The target is an acyl-CoA thioesterase from Actinomycetota, a type of enzyme that cleaves acyl groups from coenzyme A. The binding site spans its N-terminal stretch, nearby strands and an acidic loop.

Target sequence: MALELGRVTDRKPPFKYASFTRVGFSDTDAQGIVYYGRYLPYFDSARVEYHRHLDMLPTGRQEQELVMRANTIEYHAPATFDDLIEVFIRVSRIGRSSITYDCAAYRAEDDVLMVTAQQTLVLVDLDERRPYPIPDWYREKIGAFEGEDLES

The starting design is a 90-residue helical minibinder: GREEIRELAVEKLKEYLEEMEKNPNASPILIREIRELLEAYENGYTSSVDPKTADVLLIVFLRYAPKYLSPEKAEEAKRVKEAFMEYRRQ

Structure prediction before any mutation:
């Protein structure tokens, strides 16, 4: 069984999945505060774990790839060295060639909301470098997991 | 010390889990999360749940368990959580 860094959870509806990340020394400035840009890798890791959990990670040569098109981030409170961050992630919408993820990062110990994000990724054909329709099996796996919380 | 308070908190969470398992309104998902943490404390840690992470999860679950407990045990859970958090910050 593959080692999972994340877990299914219902502690913060409508999220159904979350992944833990520990703030490392290299993530912080001299005052121990996480650099603004460092949250993107935390969200990326949560998205990978979300896809791993749904058995959606690629296993071979890629003909299409999800590419970030838009990323809106709001900073509510700073994270510091050695904080345990719980990143809640869900898919909120699936367009023709795009998937929109909602993310919320909490400091797990005291339940402080630190950062939220909405990220839209577009599936792109690697040879033609154009948007490629989201395959039905993507829609089926995500739809089964997100249920009624997925926008139609 | 902190070790003794951790052991008490773990024992209390086991008692709370038993009550939650009898409560038809308790989340099966939260029950599973708690069970996994308790197994990690008892059987050793995995790469996903190291000792430092386990202690934070103990705090998290003590925060959420009260929703599914009798009023007396819910208040006890809050006190247990606060005591454990206080000693962790030394």
């Amino acid at each position: 069984m593959a080692l999972e860094l994340g877990r299914v959870t219902d502690r913060k509806p409508p999220f159904k999945y979350a992944s833990f990340t520990r703030v490392g020394f290299s993530d912080t400035d001299a005052q121990g505060i996480v650099y603004y840009g460092r949250y993107l890798p935390y969200f990326d890791s949560a998205r990978v774990e979300y896809h791993r959990h749904l058995d959606m990670l690629p296993t071979g040569r890629q003909e299409q790839e999800l590419v970030m098109r838009a990323n809106t981030i709001e900073y509510h409170a700073p994270a510091t060295f050695d904080d345990l961050i719980e990143v809640f992630i869900r898919v909120s919408r699936i367009g023709r060639s795009s998937i929109t993820y909602d993310c919320a990062a909490y400091r797990a110990e005291d339940d402080v909301l630190m950062v939220t994000a909405q990220q839209t990724l577009v599936l792109v054909d690697l040879d033609e470098r154009r948007p490629y329709p989201i395959p039905d099996w993507y829609r089926e796996k995500i739809g089964a997991f997100e249920g009624e919380d997925l926008e139609s | 010390g902190r070790e003794e308070i951790r052991e008490l908190a773990v024992e209390k969470l086991k008692e709370y889990l038993e009550e939650m398992e009898k409560n038809p309104n308790a989340s099966p998902i939260l029950i599973r999360e708690i069970r996994e943490l308790l197994e990690a404390y008892e059987n050793g840690y995995t790469s996903s749940v190291d000792p430092k992470t386990a202690d934070v999860l103990l705090i998290v679950f003590l925060r959420y368990a009260p929703k599914y407990l009798s009023p007396e045990k819910a208040e006890e859970a809050k006190r247990v959580k606060e005591a454990f958090m206080e000693y962790r910050r030394q």

All structures and outcomes here are computed predictions, untested by experiment. Each mutant is made from and compared with the template, the best design so far. Residues belong to the binder unless labelled as the target's.

## Mutant 1: Arg32

Q: Arg32, in helix 2, hydrogen-bonds to the backbone of target Val8. Does Arg32→Glu make the binder less sticky?

A: No, it is predicted to be about equally sticky. Glu32 loses the bond and only grazes target Met1, while Glu33 and Thr46 gain contacts that may compensate. The template stays.

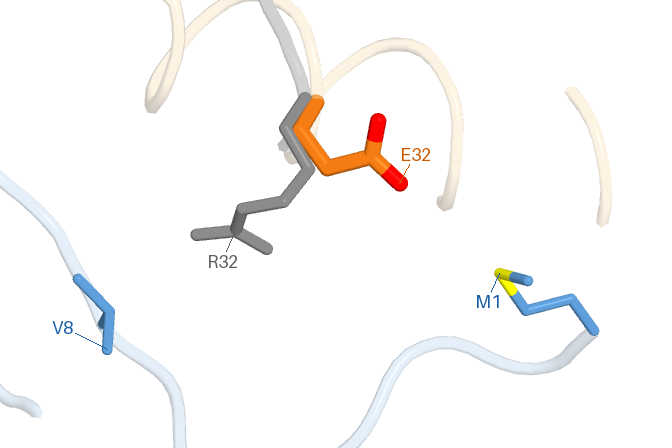
Arg32→Glu, with the old side chain gray, the new one orange, and target Met1 and Val8 blue. In every panel, a dashed line is a polar contact in that particular model; the text follows the consensus of the predictions, so the two can differ.

## Mutant 2: Glu36 and Lys52

Q: Glu36, in helix 2, forms a salt bridge with target Arg7. Lys52, in helix 3, forms one with target Asp82 and lies against the like-charged target Arg22. Verdict on Glu36→Tyr/Lys52→Leu?

A: Strongly detrimental, by prediction. Tyr36 rests on target Met1 and Leu3, and Leu52 hardly reaches target Arg22. The new packing probably cannot replace both salt bridges, though neither change is isolated.

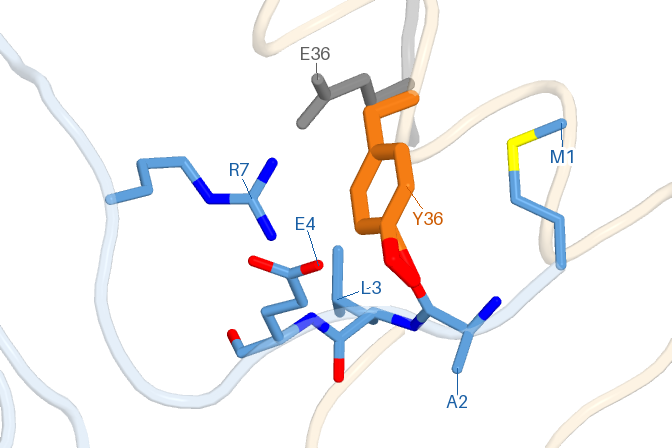
Glu36→Tyr beside target Met1, Leu3 and Arg7.

## Mutant 3: Glu33 and Arg88

Q: Glu33, in helix 2, hydrogen-bonds to target Thr9 and pairs with target Arg11. Arg88, in helix 4, pairs with target Glu109. Does Glu33→Tyr/Arg88→Pro make the binder stick better?

A: No, predicted binding is far worse, and the binder has no reliable placement. Two charge pairs are removed and proline may disturb helix 4, so either change could be responsible.

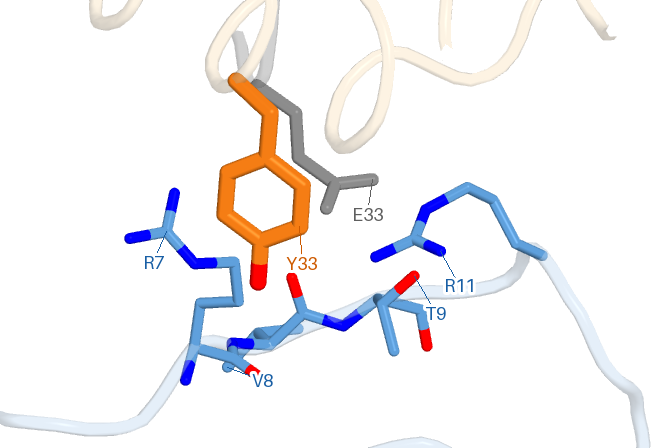
Glu33→Tyr laid onto the template's pose, near target Arg7, Thr9 and Arg11.

## Mutant 4: Ser27 and Arg89

Q: Ser27, in a loop, hydrogen-bonds to target Asp10, while Arg89, in helix 4, has no lasting target contact. Is the binder less sticky with Ser27→Gln/Arg89→Tyr?

A: Yes, much less in the prediction, and its position becomes uncertain. Glutamine may be too long to reproduce serine's bond, although Tyr89 could also contribute.

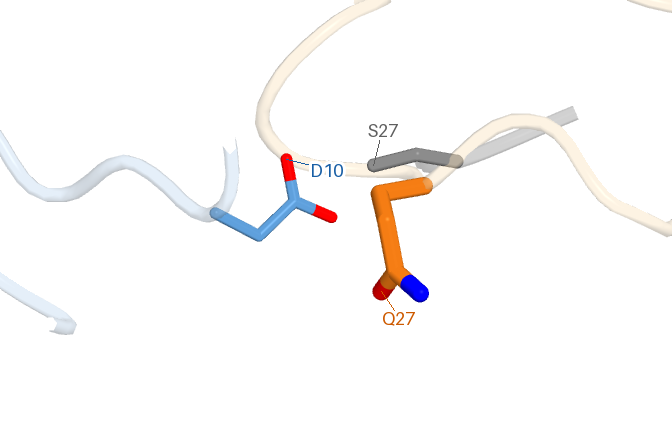
Ser27→Gln overlaid on the template's pose, beside target Asp10.

## Mutant 5: Ala40

Q: Ala40, in helix 2, makes no consistent contact with the target. Verdict on Ala40→Val?

A: Predicted to be beneficial, and this becomes the template. Val40 just brushes target Leu3. Elsewhere, Glu39 and Lys52 hydrogen-bond to the backbones of target Met1 and Asp82, respectively, and Asp50 pairs with target Arg22. The larger nonpolar side chain may help settle the target's N-terminus against the binder.

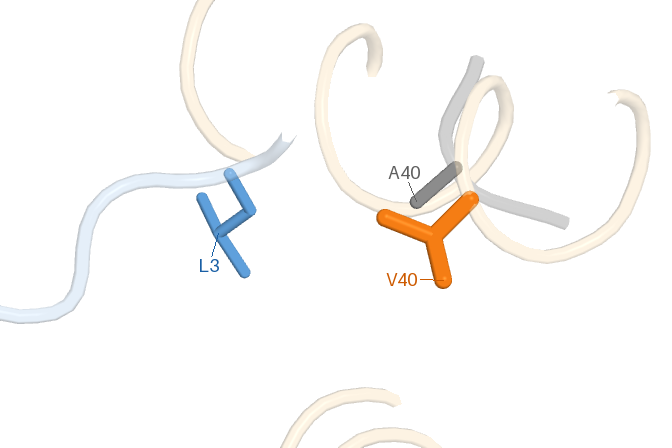
Ala40→Val next to target Leu3.

## Mutant 6: Tyr64

Q: Tyr64, in helix 3, leans on target Arg11 and hydrogen-bonds to target Lys12. Does Tyr64→Gln improve binding?

A: No, computed binding stays roughly where it was, so the template keeps tyrosine. Gln64 still lies against target Arg11, suggesting that the ring and its hydrogen bond are dispensable.

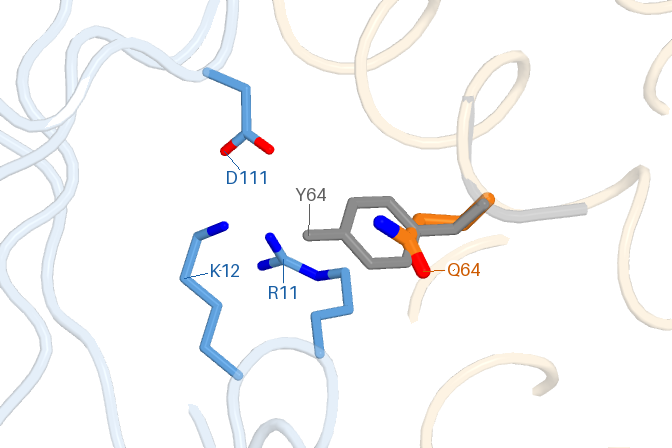
Tyr64→Gln with target Arg11, Lys12 and Asp111.

## Mutant 7: Leu30

Q: Leu30, in helix 2, sits against target Arg11. Does Leu30→Ala make the binder less sticky?

A: Yes, it is predicted to be far less sticky, with no dependable bound arrangement. Shortening leucine may leave a gap that this template's neighboring side chains accommodate poorly, but the contacts alone do not settle the cause.

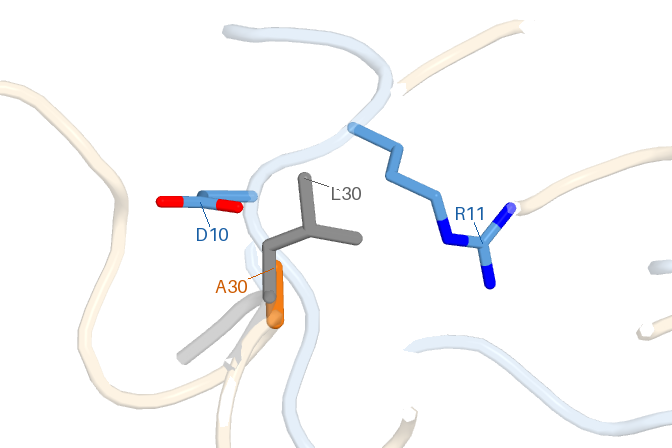
Leu30→Ala placed on the template's pose, near target Asp10 and Arg11.

## Mutant 8: Tyr64 and Arg89

Q: Tyr64 touches target Arg11 and Lys12, while Arg89 has no regular partner on the target. Verdict on Tyr64→Gln/Arg89→Lys?

A: Neutral in the prediction, and neither change is kept. Gln64 again holds on to target Arg11. Lys89 preserves the positive charge and stays out of the interface, which probably explains its lack of effect.

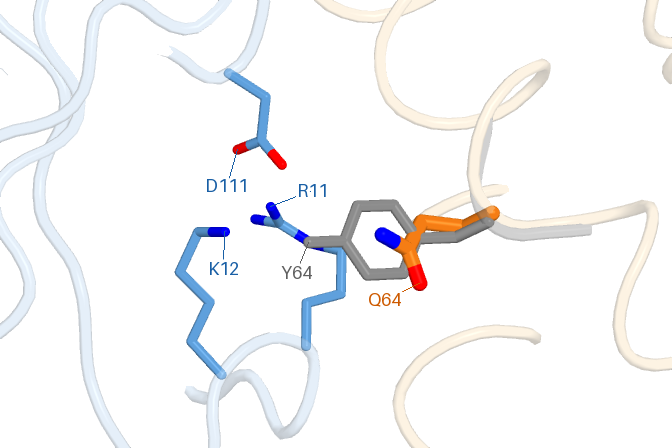
Tyr64→Gln in this double mutant, beside target Arg11, Lys12 and Asp111.

## Mutant 9: Arg32 and Val56

Q: In this template, Arg32 only skims target Arg7. Val56, in helix 3, nestles among target Leu84, Ala108 and Glu109. Does Arg32→Thr/Val56→Ala make the binder stick better?

A: No, modelled binding is much worse, and no convincing complex emerges. Since position 32 tolerates glutamate, the likelier cause is the loss of valine's nonpolar packing, although the pair leaves that unproven.

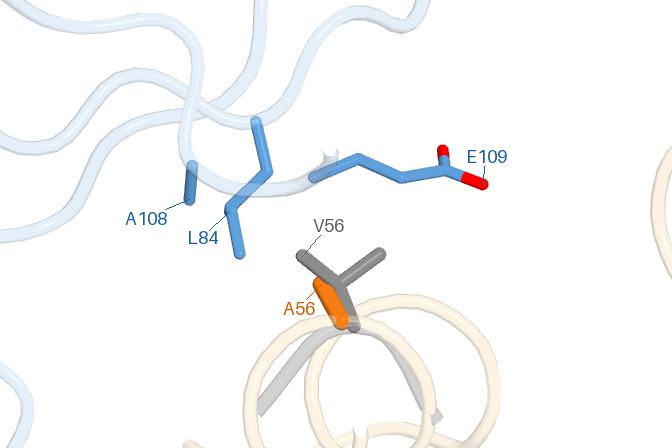
Val56→Ala laid onto the template's pose, among target Leu84, Ala108 and Glu109.

## Mutant 10: Glu33

Q: Glu33 now forms salt bridges with target Arg7 and Arg11 and a hydrogen bond with target Thr9, but sits near the like-charged target Asp10. Is the binder less sticky with Glu33→Met?

A: Yes, far less by prediction, and it cannot be placed with confidence. Methionine offers similar length without the charge, so attraction to the target's arginines probably outweighs any repulsion from its aspartate.

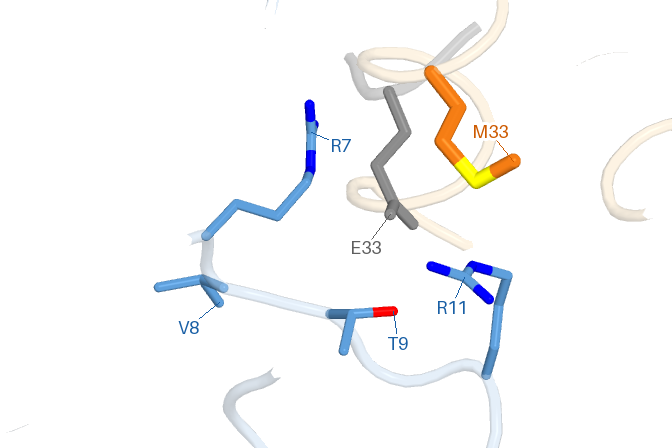
Glu33→Met overlaid on the template's pose, with target Arg7, Thr9 and Arg11.

## Mutant 11: Glu33 and Glu36

Q: Glu33 bridges target Arg7 and Arg11, while Glu36 here rests on target Leu3. Verdict on Glu33→Asp/Glu36→Ala?

A: Predicted to be neutral, leaving the template unchanged. Asp33 keeps the salt bridge to target Arg7, and Ala36 still meets target Leu3. Set against the methionine result, this suggests that charge matters more than length at position 33.

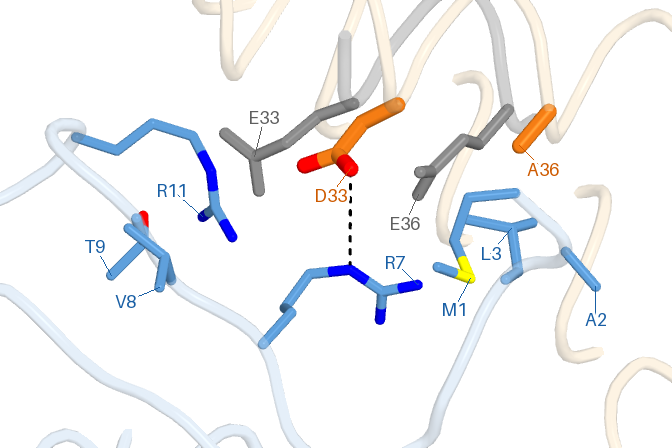
Glu33→Asp/Glu36→Ala near target Leu3, Arg7, Thr9 and Arg11.

## Mutant 12: Val49 and Val56

Q: Val49, in a loop, contacts target Leu3, and Val56 fits against target Leu84, Ala108 and Glu109. Does Val49→Phe/Val56→Trp improve binding?

A: No, it is expected to make binding far worse. Phe49 stays on target Leu3, but Trp56 leaves target Ala108 and Glu109 to lie along target Asp82, Asp83 and Leu84. Tryptophan seems too large for valine's niche, though Phe49 may share the blame.

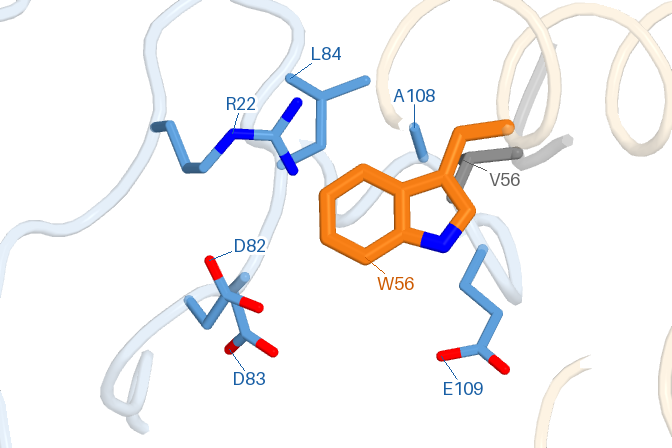
Val56→Trp with target Asp82, Asp83, Leu84, Ala108 and Glu109.

## Mutant 13: Leu30 and Tyr64

Q: Leu30 and Tyr64 both press on target Arg11, and Tyr64 also bonds to target Lys12. Does Leu30→Ala/Tyr64→Gln make the binder less sticky?

A: No, it is predicted to be stickier, and both changes enter the template. Ala30 grazes target Asp10, while Gln64 keeps the contact with target Arg11. Separately, the alanine is very damaging and the glutamine neutral, so the gain belongs to the combination. Perhaps shrinking both lets the binder settle differently around that arginine, but the contacts offer no clear explanation.

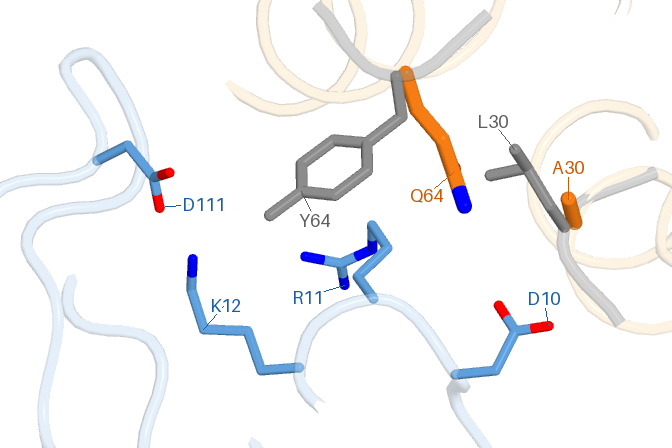
Leu30→Ala/Tyr64→Gln around target Asp10, Arg11, Lys12 and Asp111.

## Mutant 14: Arg88

Q: Arg88 reaches from helix 4 to form a salt bridge with target Glu109. Verdict on Arg88→Phe?

A: Severely detrimental in the prediction, with no well-defined binding position. Phenylalanine cannot pair with a carboxylate, so the positive charge probably matters. That also fits the earlier mutant containing Pro88.

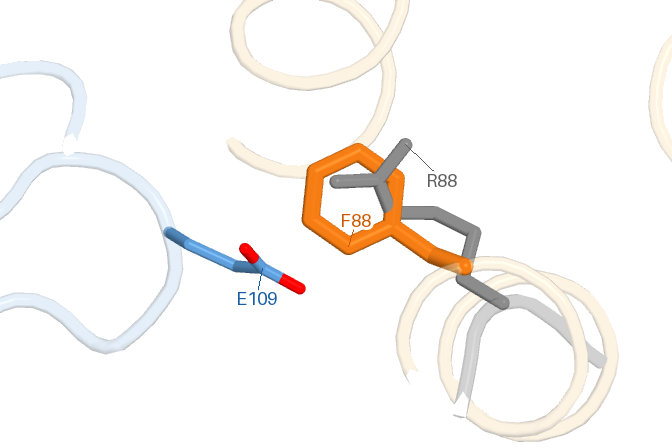
Arg88→Phe placed on the template's pose, beside target Glu109.

## Mutant 15: Ile5 and Ile34

Q: Neither Ile5, in helix 1, nor Ile34, in helix 2, touches the target consistently. Does Ile5→Met/Ile34→Ala make the binder stick better?

A: Yes, predicted binding improves, and this becomes the template. Both positions remain out of contact. Val49 gains packing with target Met1 and Arg88 with target Glu109, while Glu33 loses its salt bridge to target Arg7 and hydrogen bond to target Thr9. The effect may be an indirect adjustment of the helices, and neither change can be credited alone.

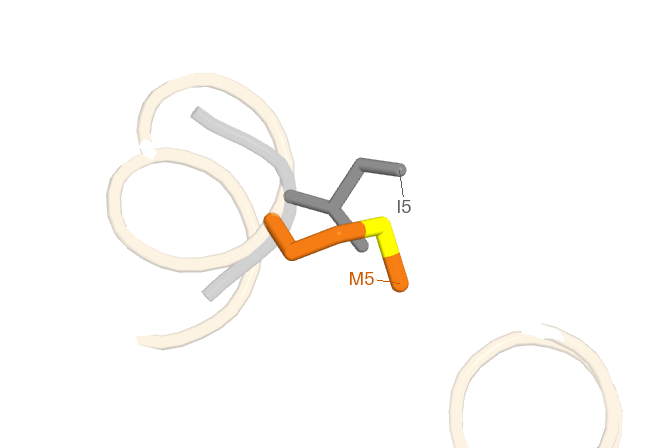
Ile5→Met, with no target residue close enough to draw.

## Mutant 16: Ser48 and Ile59

Q: Ser48, in a loop, lightly touches target Met1, Leu3 and Arg22. Ile59, in helix 3, lies against target Glu109. Is the binder less sticky with Ser48→Leu/Ile59→Leu?

A: Yes, it is computed to be less sticky. Leu48 only brushes target Leu3 and Leu5. Leu59 scarcely reaches target Glu109, and Arg88 loses its packing there too. A looser fit around that glutamate is a plausible cause, though the changes are not separated.

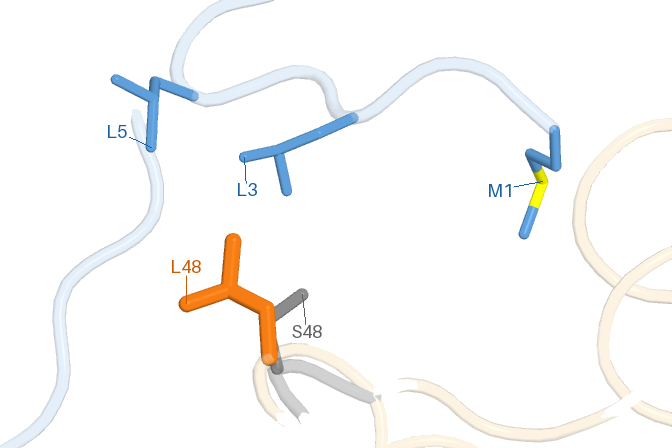
Ser48→Leu near target Met1, Leu3 and Leu5.

## Mutant 17: Gln64 and Lys81

Q: Gln64 rests on target Arg11, while Lys81, in helix 4, has no stable target contact. Verdict on Gln64→Phe/Lys81→Leu?

A: Predicted to be highly detrimental, leaving the binder's placement unresolved. As in mutant 7, Ala30 is combined with an aromatic ring at position 64, which may be a poor match. Leu81 could also play a part.

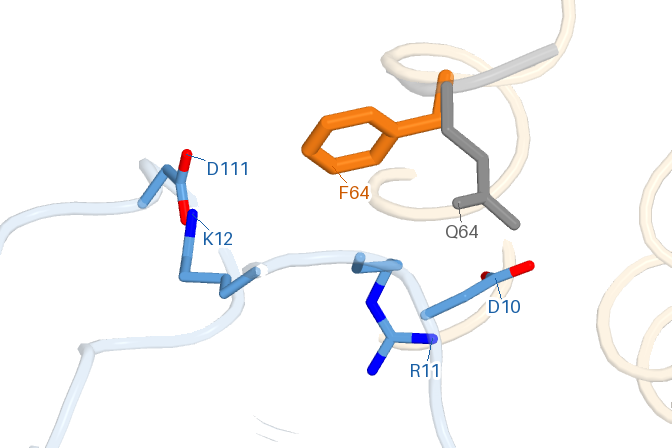
Gln64→Phe overlaid on the template's pose, with target Asp10, Arg11, Lys12 and Asp111.

## Mutant 18: Val60

Q: Val60, in helix 3, is tucked against target Arg11 and Ala108. Does Val60→Trp improve binding?

A: No, modelled binding is far worse. Trp60 keeps both partners, adds target Phe20, Glu86 and Asp111, and hydrogen-bonds to the backbone of target Ala108. However, Ile59 loses its packing against target Glu109, and Val49 against target Met1. The bulky ring probably wedges the surfaces apart, so extra local contact need not mean a better fit.

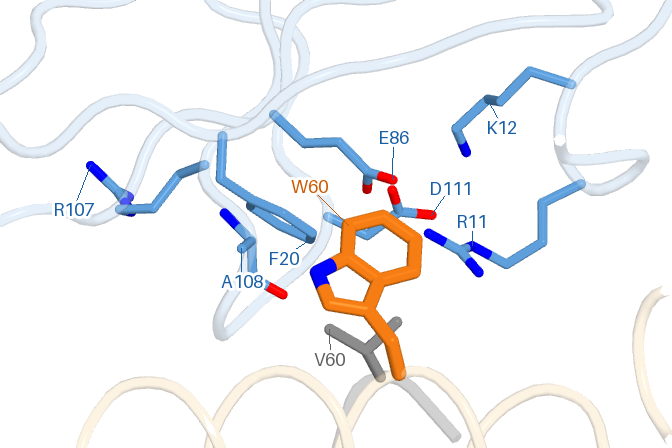
Val60→Trp among target Arg11, Phe20, Glu86, Ala108 and Asp111.

## The resulting design

The best design is mutant 15, which carries Ile5→Met/Leu30→Ala/Ile34→Ala/Ala40→Val/Tyr64→Gln. It is predicted to bind far better than the starting design, with a confidently modelled interface.

Final sequence: GREEMRELAVEKLKEYLEEMEKNPNASPIAIREARELLEVYENGYTSSVDPKTADVLLIVFLRQAPKYLSPEKAEEAKRVKEAFMEYRRQ

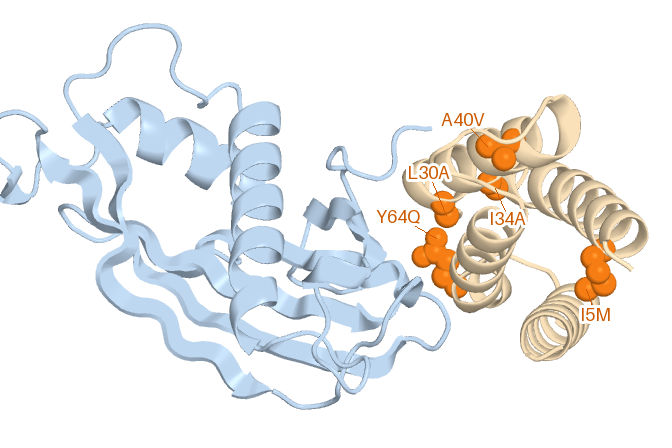
The final complex, with the target pale blue, the binder pale orange, and side chains that differ from the start as orange spheres.

## What this target wants

The predictions favor compact nonpolar side chains on helix 3: Val56 against target Leu84, Ala108 and Glu109, Val60 against target Arg11 and Ala108, and probably isoleucine at 59. They also favor complementary charges, with an acid at 33 facing the target's N-terminal arginines and Arg88 facing target Glu109.

Along the target's N-terminal stretch, valine is preferred to alanine at 40, and a small hydrogen-bonding residue seems to suit 27. In the final model, Val49 covers target Met1 and Leu3, and Glu36 pairs with target Arg7, though that glutamate appears replaceable. Ile29 lies along target Val8 to Asp10, Leu57 meets target Leu3 and Phe20, and Arg63 bonds to the backbone of target Ala108 and Glu109, but no mutant tests these three binder positions.

The predictions argue against removing the charge at 33 or 88, placing tryptophan at 60 and, less certainly, resizing 56. They favor alanine at 30 with glutamine at 64, but not with an aromatic ring there, so those positions are best chosen together. They also favor the Met5/Ala34 pair, even though neither residue has a lasting contact with the target.